# Recognizing a helical surface of a Bacilli RNA polymerase

The target, a sequence from an RNA polymerase of Bacilli, offers a mostly helical surface where leucines and methionines lie among amides and charged groups. A binder must cover the greasy parts while leaving their polar neighbours with partners or access to water. Here a 65-residue minibinder meets that surface with two helices.

Target: MKIAFKELRKTPFEVKASVKNLKKTYKIQLKLANLQEMFSEDVSDKVDQEVEKTEEEQLKEEIAKNQRNITKTEKAMEGLDSVTEYVVDMLKLKESEADKLEELSQEEVMAIAQRLNMRLMGMTEAEIEETLAESDDDEGLE

Starting binder: DRRRLFREIRRLRREYRRAMREYRRLAASSGPSSSSSPLLFVLLFEVAIYFFVRVAPALAAYRAQ

Co-folded model of the target and the binder:
């Protein structure tokens, strides 16, 4: 299939919907699912005590919160690196194109990866564009 | 069925767009020198992977159609 990312180069990329490329797409889906599960577990461990906390307890909680935030940041960076590698590998980016990818925002990199995901799984560009359309009216039927 | 799966994917994209608007509002209010920049980085990643992960079963079923 052909897919265009003007932020990386003017001409479209050629990406085959091969078994190899589908496996890579499933692998990144699974990796991100594992990361999402880890992020959700941090929320589920919150236990509020009605009892007043000592200064020592407050400090311990603050240290633990800071450690969790550091861990989340490290995992998010690792996840973004994995997504970046997925894009480089799927599009077979040359060094200059990969450098441009590294200059993009996190939002832009994730958007590229998401569009690759949708196209490889069988959505057409027209269908993807239709998912971007917002209509207040289409929710009421079946 | 293909039409139901398409509507599910569109619903998830709508949720993602709402979450992204909230992220941008928070980022704008925090300013460029905010000490919460690592938290905004993580938040954006969480929003992006939420959509990526939630759409995957619908995409797999869509492909099978």
């Amino acid at each position: 299939m052909k897919i265009a990312f003007k932020e990386l180069r003017k001409t479209p990329f050629e990406v085959k919907a091969s078994v190899k490329n589908l496996k890579k797409t499933y692998k990144i889906q699974l990796k991100l699912a594992n990361l999402q599960e880890m992020f959700s577990e941090d929320v589920s461990d919150k236990v509020d005590q009605e009892v007043e906390k000592t200064e020592e307890e407050q400090l311990k909680e603050e240290i633990a919160k800071n450690q969790r935030n550091i861990t989340k940041t490290e995992k998010a960076m690792e996840g973004l690196d994995s997504v970046t590698e997925y894009v480089v590998d799927m599009l077979k980016l040359k060094e200059s194109e990969a450098d441009k990818l590294e200059e993009l925002s996190q939002e832009e990199v994730m958007a590229i990866a998401q569009r690759l995901n949708m196209r490889l799984m069988g959505m057409t560009e027209a269908e993807i564009e239709e998912t971007l359309a917002e209509s207040d009216d289409d929710e009421g039927l079946e | 069925d293909r039409r139901r799966l398409f509507r599910e994917i569109r619903r998830l994209r709508r949720e993602y767009r709402r979450a992204m608007r909230e992220y941008r509002r928070l980022a704008a209010s925090s300013g460029p020198s905010s000490s919460s920049s690592p938290l905004l980085f993580v938040l954006l990643f969480e929003v992006a992977i939420y959509f990526f992960v939630r759409v995957a079963p619908a995409l797999a079923a869509y492909r099978a159609q």

All structures and binding effects are computational predictions, with no experimental measurement behind them. Each candidate is compared with its parent, the best design up to that point, and every edit is to the binder.

## The aromatic face and the first helix

The first candidate, F52R with Y62R, is predicted to be a large regression. In the parent, F52 on helix 2 lies among target I28, Q29, L32, A113, Q114 and N117, while Y62 touches target M123 and hydrogen-bonds to E127. The candidate cannot be placed reliably on the target. Burying a charge at 52 is a plausible cost, but either edit could be responsible.

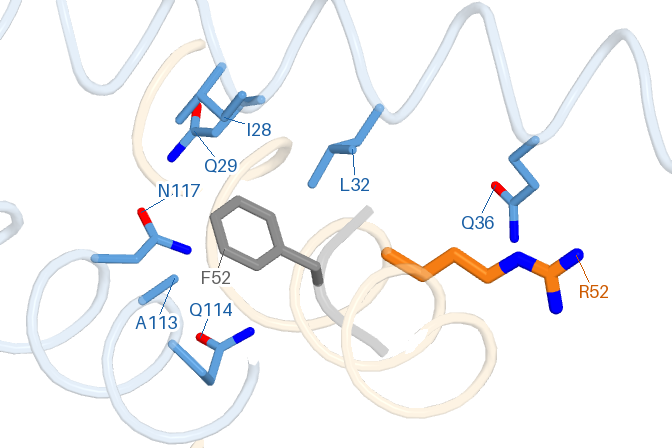
F52R, laid onto the parent's pose near target L32, A113 and Q114, with the old side chain gray, the new one orange and target residues blue. In every panel, a dashed line is a polar contact in that particular model; the text counts only contacts that most of the models share.

I9A with R13E, both on helix 1, is a computed loss for binding. Alanine gives up the contact with target M123. Glutamate still touches target T131 but loses the arginine's hydrogen bond to it and its contacts with M118 and L132. Less hydrophobic cover and an acid beside an acidic stretch of target may both contribute.

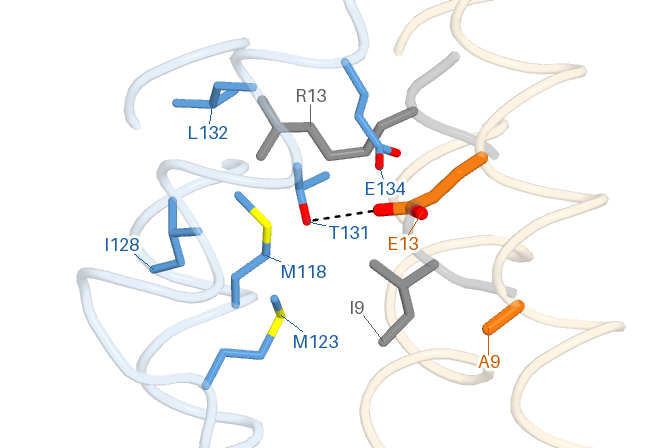
R13E and I9A with target M118, M123, T131 and L132.

## Along the second helix

The E46T variant is expected to bind far less strongly. Binder E46 rests against target F39 and forms a salt bridge with K72; with threonine, no dependable binding arrangement emerges. A short, neutral, β-branched residue presumably serves both this site and the helix poorly.

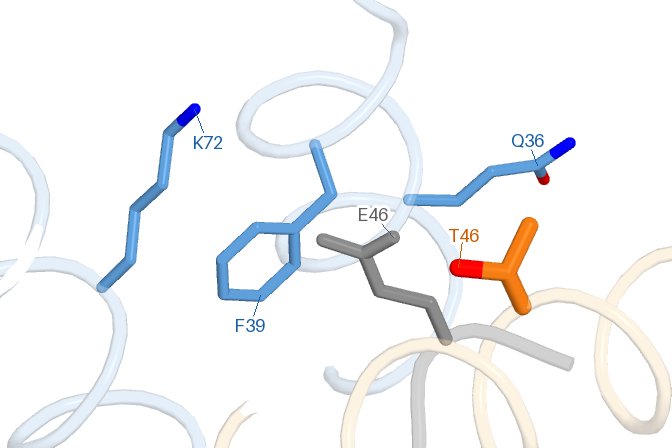
E46T with target Q36, F39 and K72.

With P57R, predicted affinity rises sharply, and this candidate becomes the parent. The proline has no lasting target contact, and arginine only grazes target A33 and Q36, so direct contact explains little. Proline lacks the amide hydrogen that a helix uses, and removing it may let helix 2 sit better. Elsewhere, binder R2, R13 and F45 gain hydrogen bonds to target G122, L132 and Q106, respectively, while R13 loses its bond to T131.

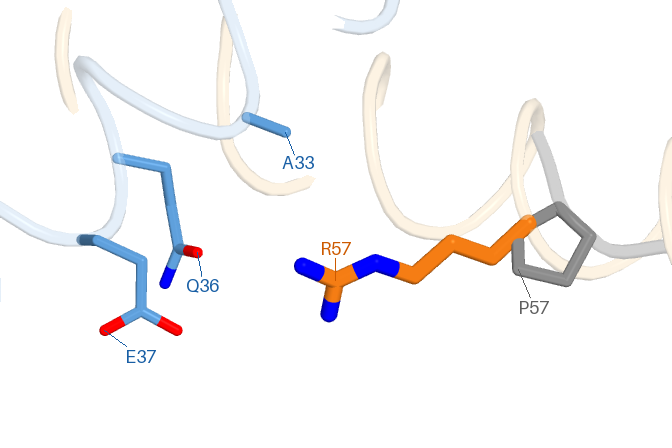
P57R with target A33, Q36 and E37.

Between the parent and I49V, the prediction favors neither. Valine keeps target L32 and Q36 but no longer reaches L35 or F39. That extra reach appears dispensable, though the parent retains isoleucine.

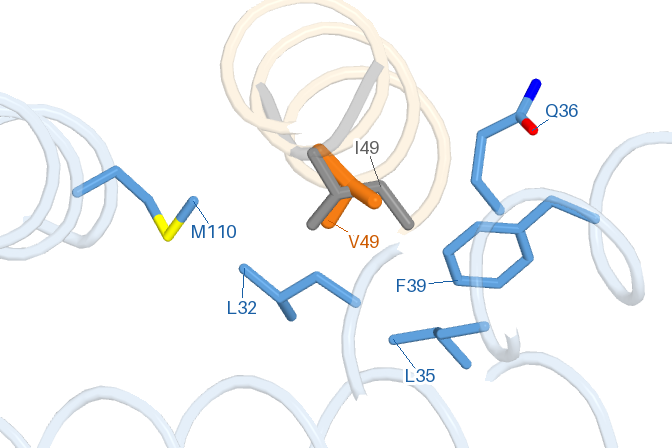
I49V with target L32, L35, Q36 and F39.

L39I also brings no predicted change and is set aside. Neither isomer holds a steady contact with the target, so the different branching has little to act on.

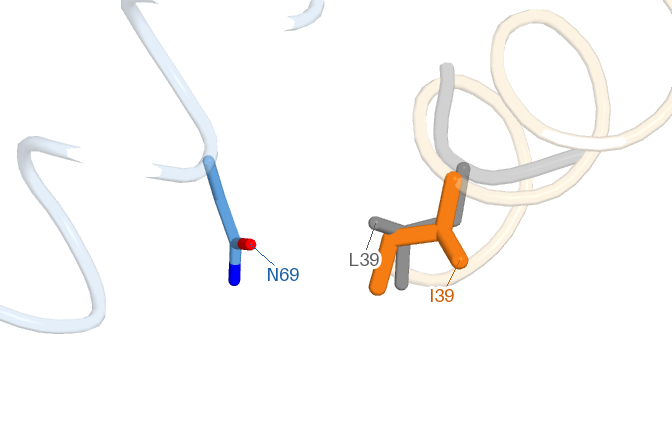
L39I with target N69.

## The margins of both helices

R13H with P38K is a modelled gain for binding, and both edits are carried forward. Histidine stays against target L132 without the arginine's hydrogen bond to its backbone. Near the start of helix 2, lysine gives up the proline's faint touch on target T73. These contacts do not explain the gain, and neither edit can claim it alone.

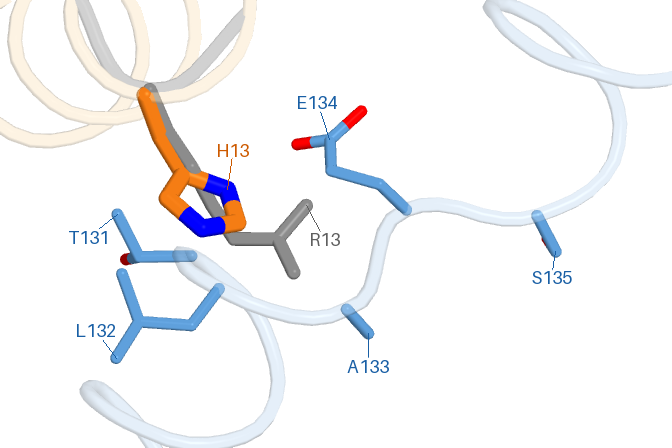
R13H with target T131, L132 and E134.

## The centre of the interface and the K72 side

The F6M, F52Q variant is predicted to bind about as strongly as the parent and is not adopted. Methionine keeps target M123 and E127 and adds T131. Glutamine loses the ring's contacts with target Q29, L32, A113 and N117, but stays against Q114 and hydrogen-bonds to the M110 backbone. A polar bond may offset the lost packing, although M6 could also compensate.

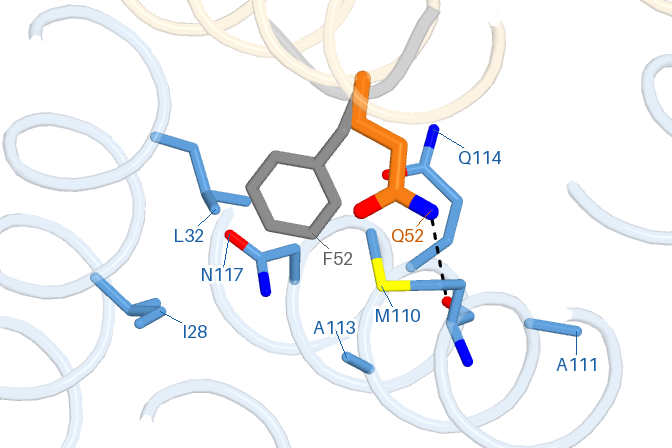
F52Q with target L32, M110, Q114 and N117.

With E46P, computed affinity falls steeply. Proline still touches target F39, but the salt bridge to K72 is gone, and nearby binder F41, V42 and F45 each lose an interaction. Both the missing charge and a distorted helix are likely costs.

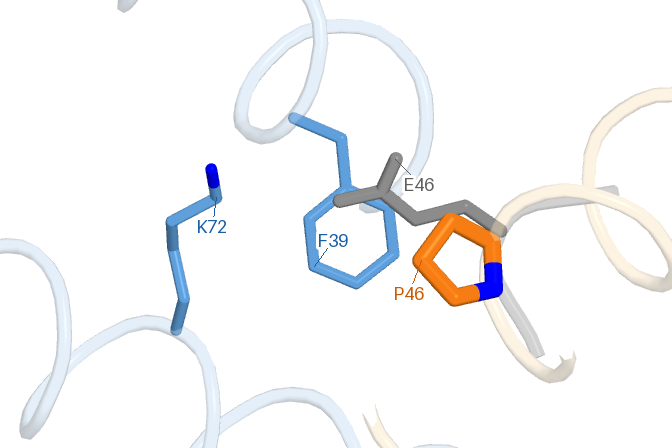
E46P with target F39 and K72.

Against the parent, A48S with A56S is predicted to be the better binder, and it takes over. The serines preserve the alanines' contacts, 48 with target M110 and 56 with Q29, and S56 adds a hydrogen bond to target N117. A small hydroxyl suits this amide-lined spot, though the edits are not tested apart. The gain comes even as binder E46 loses its salt bridge to target K72.

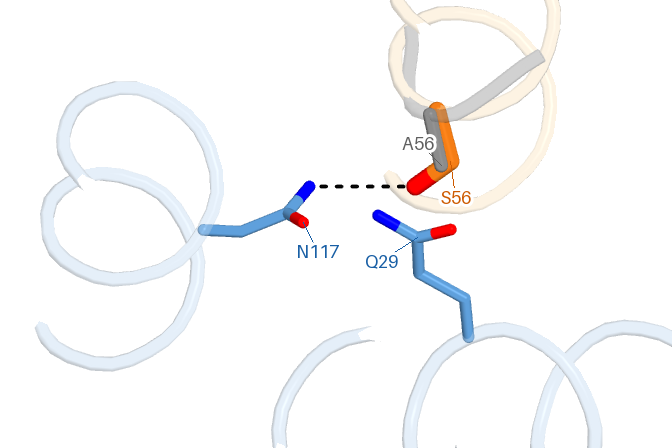
A56S with target Q29 and N117.

F52A is a predicted regression. The ring spans target Q29, L32, A113, Q114 and N117, whereas alanine only brushes L32 and Q114, and binder F51 and V55 lose contacts too. Alanine apparently supplies neither the packing of phenylalanine nor the hydrogen bond of glutamine.

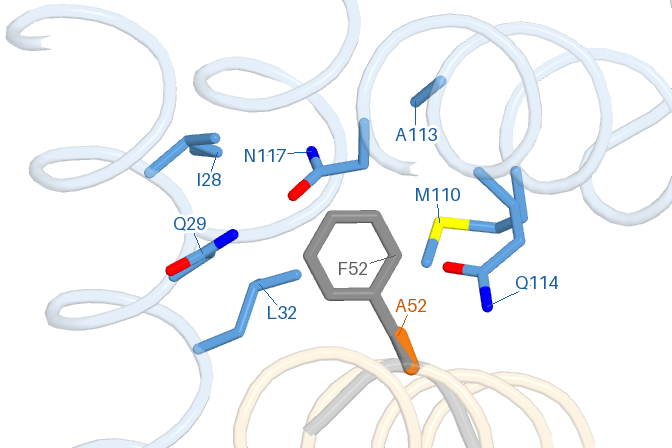
F52A with target Q29, L32, A113, Q114 and N117.

I49V with Y50H makes little difference to modelled binding, so the parent stands. Valine again lets go of target L35 and F39, while histidine turns the tyrosine's marginal contact with Q36 into a hydrogen bond. Since I49V alone is neutral in an earlier parent, this bond seems to add little, perhaps because water serves the amide equally well.

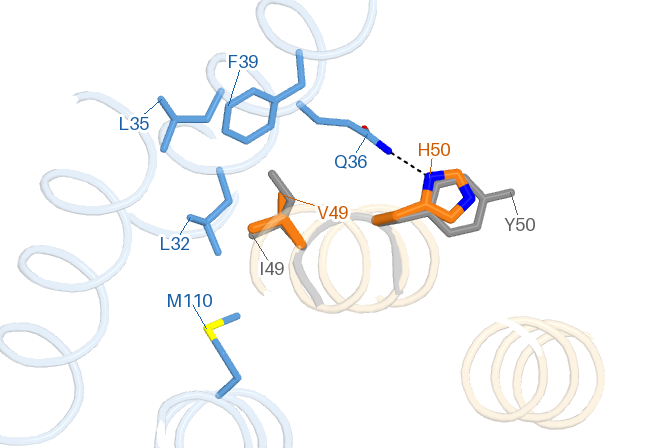
I49V and Y50H with target L32, L35, Q36 and F39.

## The flanks of the second helix

The E46F, R63A variant is predicted to bind less strongly. Phenylalanine touches target F39, as glutamate does, but offers no charge to K72. Alanine removes the arginine's contact with target M121 and its hydrogen bond to that residue's backbone. The loss could arise at either position.

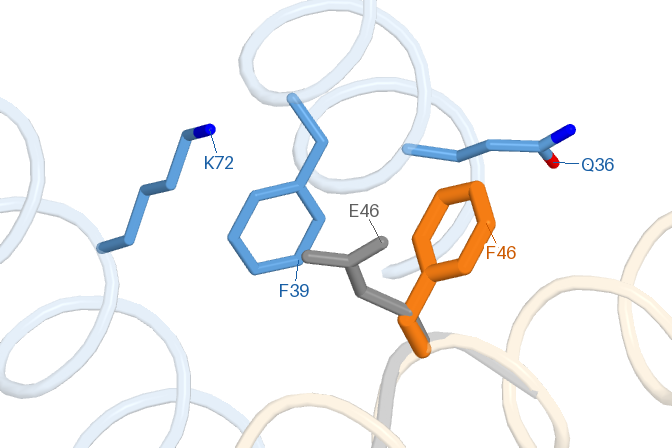
E46F with target Q36, F39 and K72.

With K38E and L59I, predicted affinity stays about where it is, and neither edit is kept. Residue 38 only skims target T73 with either charge, and isoleucine covers target M118, M121 and M123 as leucine does. The salt bridge from binder E46 to target K72 returns without evident benefit.

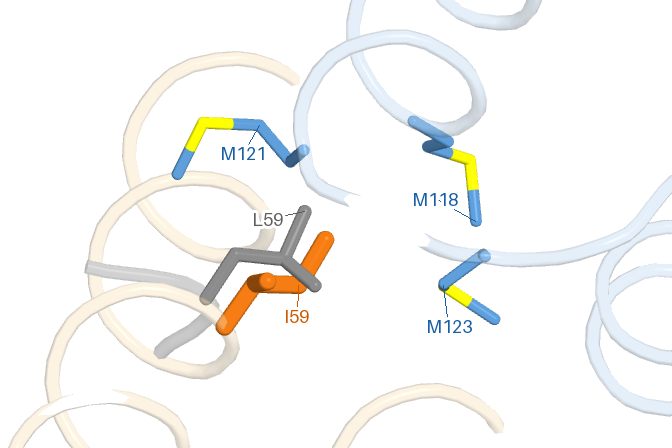
L59I with target M118, M121 and M123.

Comparing the parent with K38E alone, neither is predicted to be the clearly stronger binder. The faint contact with target T73 persists, and binder H13 gains a hydrogen bond to the target L132 backbone. Charge at 38 seems unimportant, which implies that L59I is roughly neutral too. Lysine stays.

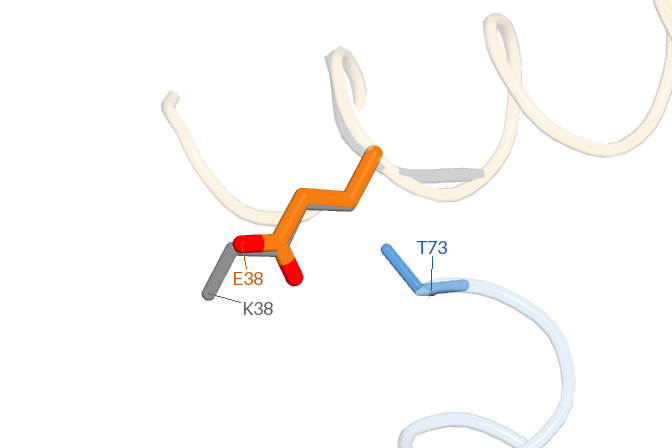
K38E with target T73.

R10E with E46R is a large predicted regression. In the parent, R10 lies against target T131 and E46 against F39; the candidate has no trustworthy placement. Both reversals could bring like charges together, E10 near the target's acidic residues and R46 near K72, and their effects cannot be separated.

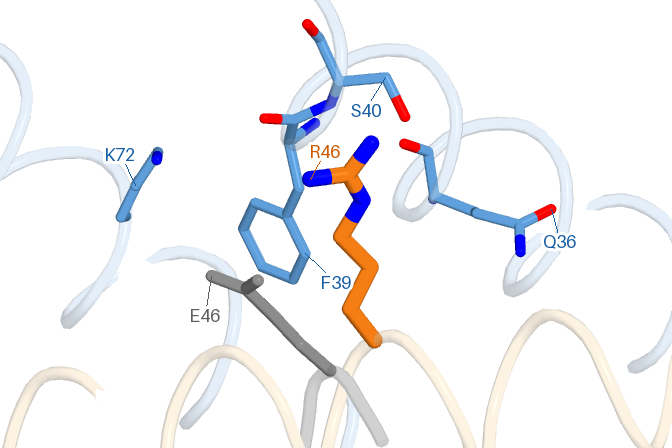
E46R, laid onto the parent's pose, with target Q36, F39, S40 and K72.

## The whole interface

The best design carries R13H, P38K, A48S, A56S and P57R. It is predicted to bind far better than the starting binder, with a confidently modelled interface.

Final binder: DRRRLFREIRRLHREYRRAMREYRRLAASSGPSSSSSKLLFVLLFEVSIYFFVRVSRALAAYRAQ

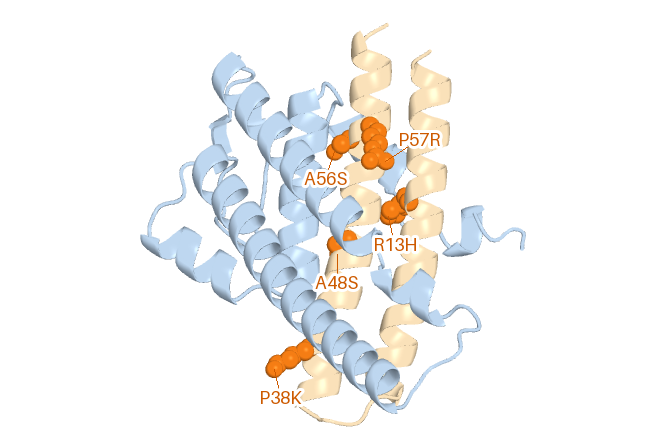
The final complex, with the target pale blue, the binder pale orange and side chains that differ from the start as orange spheres.

The predictions favor a largely hydrophobic face on helix 2. Binder F41 and F45, never edited here, cover the patch around target A76 and L80. Positions 49 and 53 meet target L32, and 59 meets the methionines 118, 121 and 123. Aliphatic side chains suit these sites, with valine tolerated at 49 and isoleucine at 59. Position 52 favors a substantial uncharged side chain: phenylalanine, or glutamine in the company of M6. Serines at 48 and 56 are favored as a pair, with S56 bonding to target N117.

Helix 1 supplies nonpolar contacts to target M123 from positions 6 and 9, and histidine at 13 rests against target L132. Binder R2, R17 and R24 pair with target E127, D136 and E107, while R63 on helix 2 bonds to the target M121 backbone. Position 46 is best left as glutamate: every candidate replacing it fares worse, although its salt bridge comes and goes and cannot be the whole explanation.

The predictions argue against proline at 46 or 57 and alanine at 52. More tentatively, since these edits come with others, they disfavor arginine at 52 and acids at 10 or 13.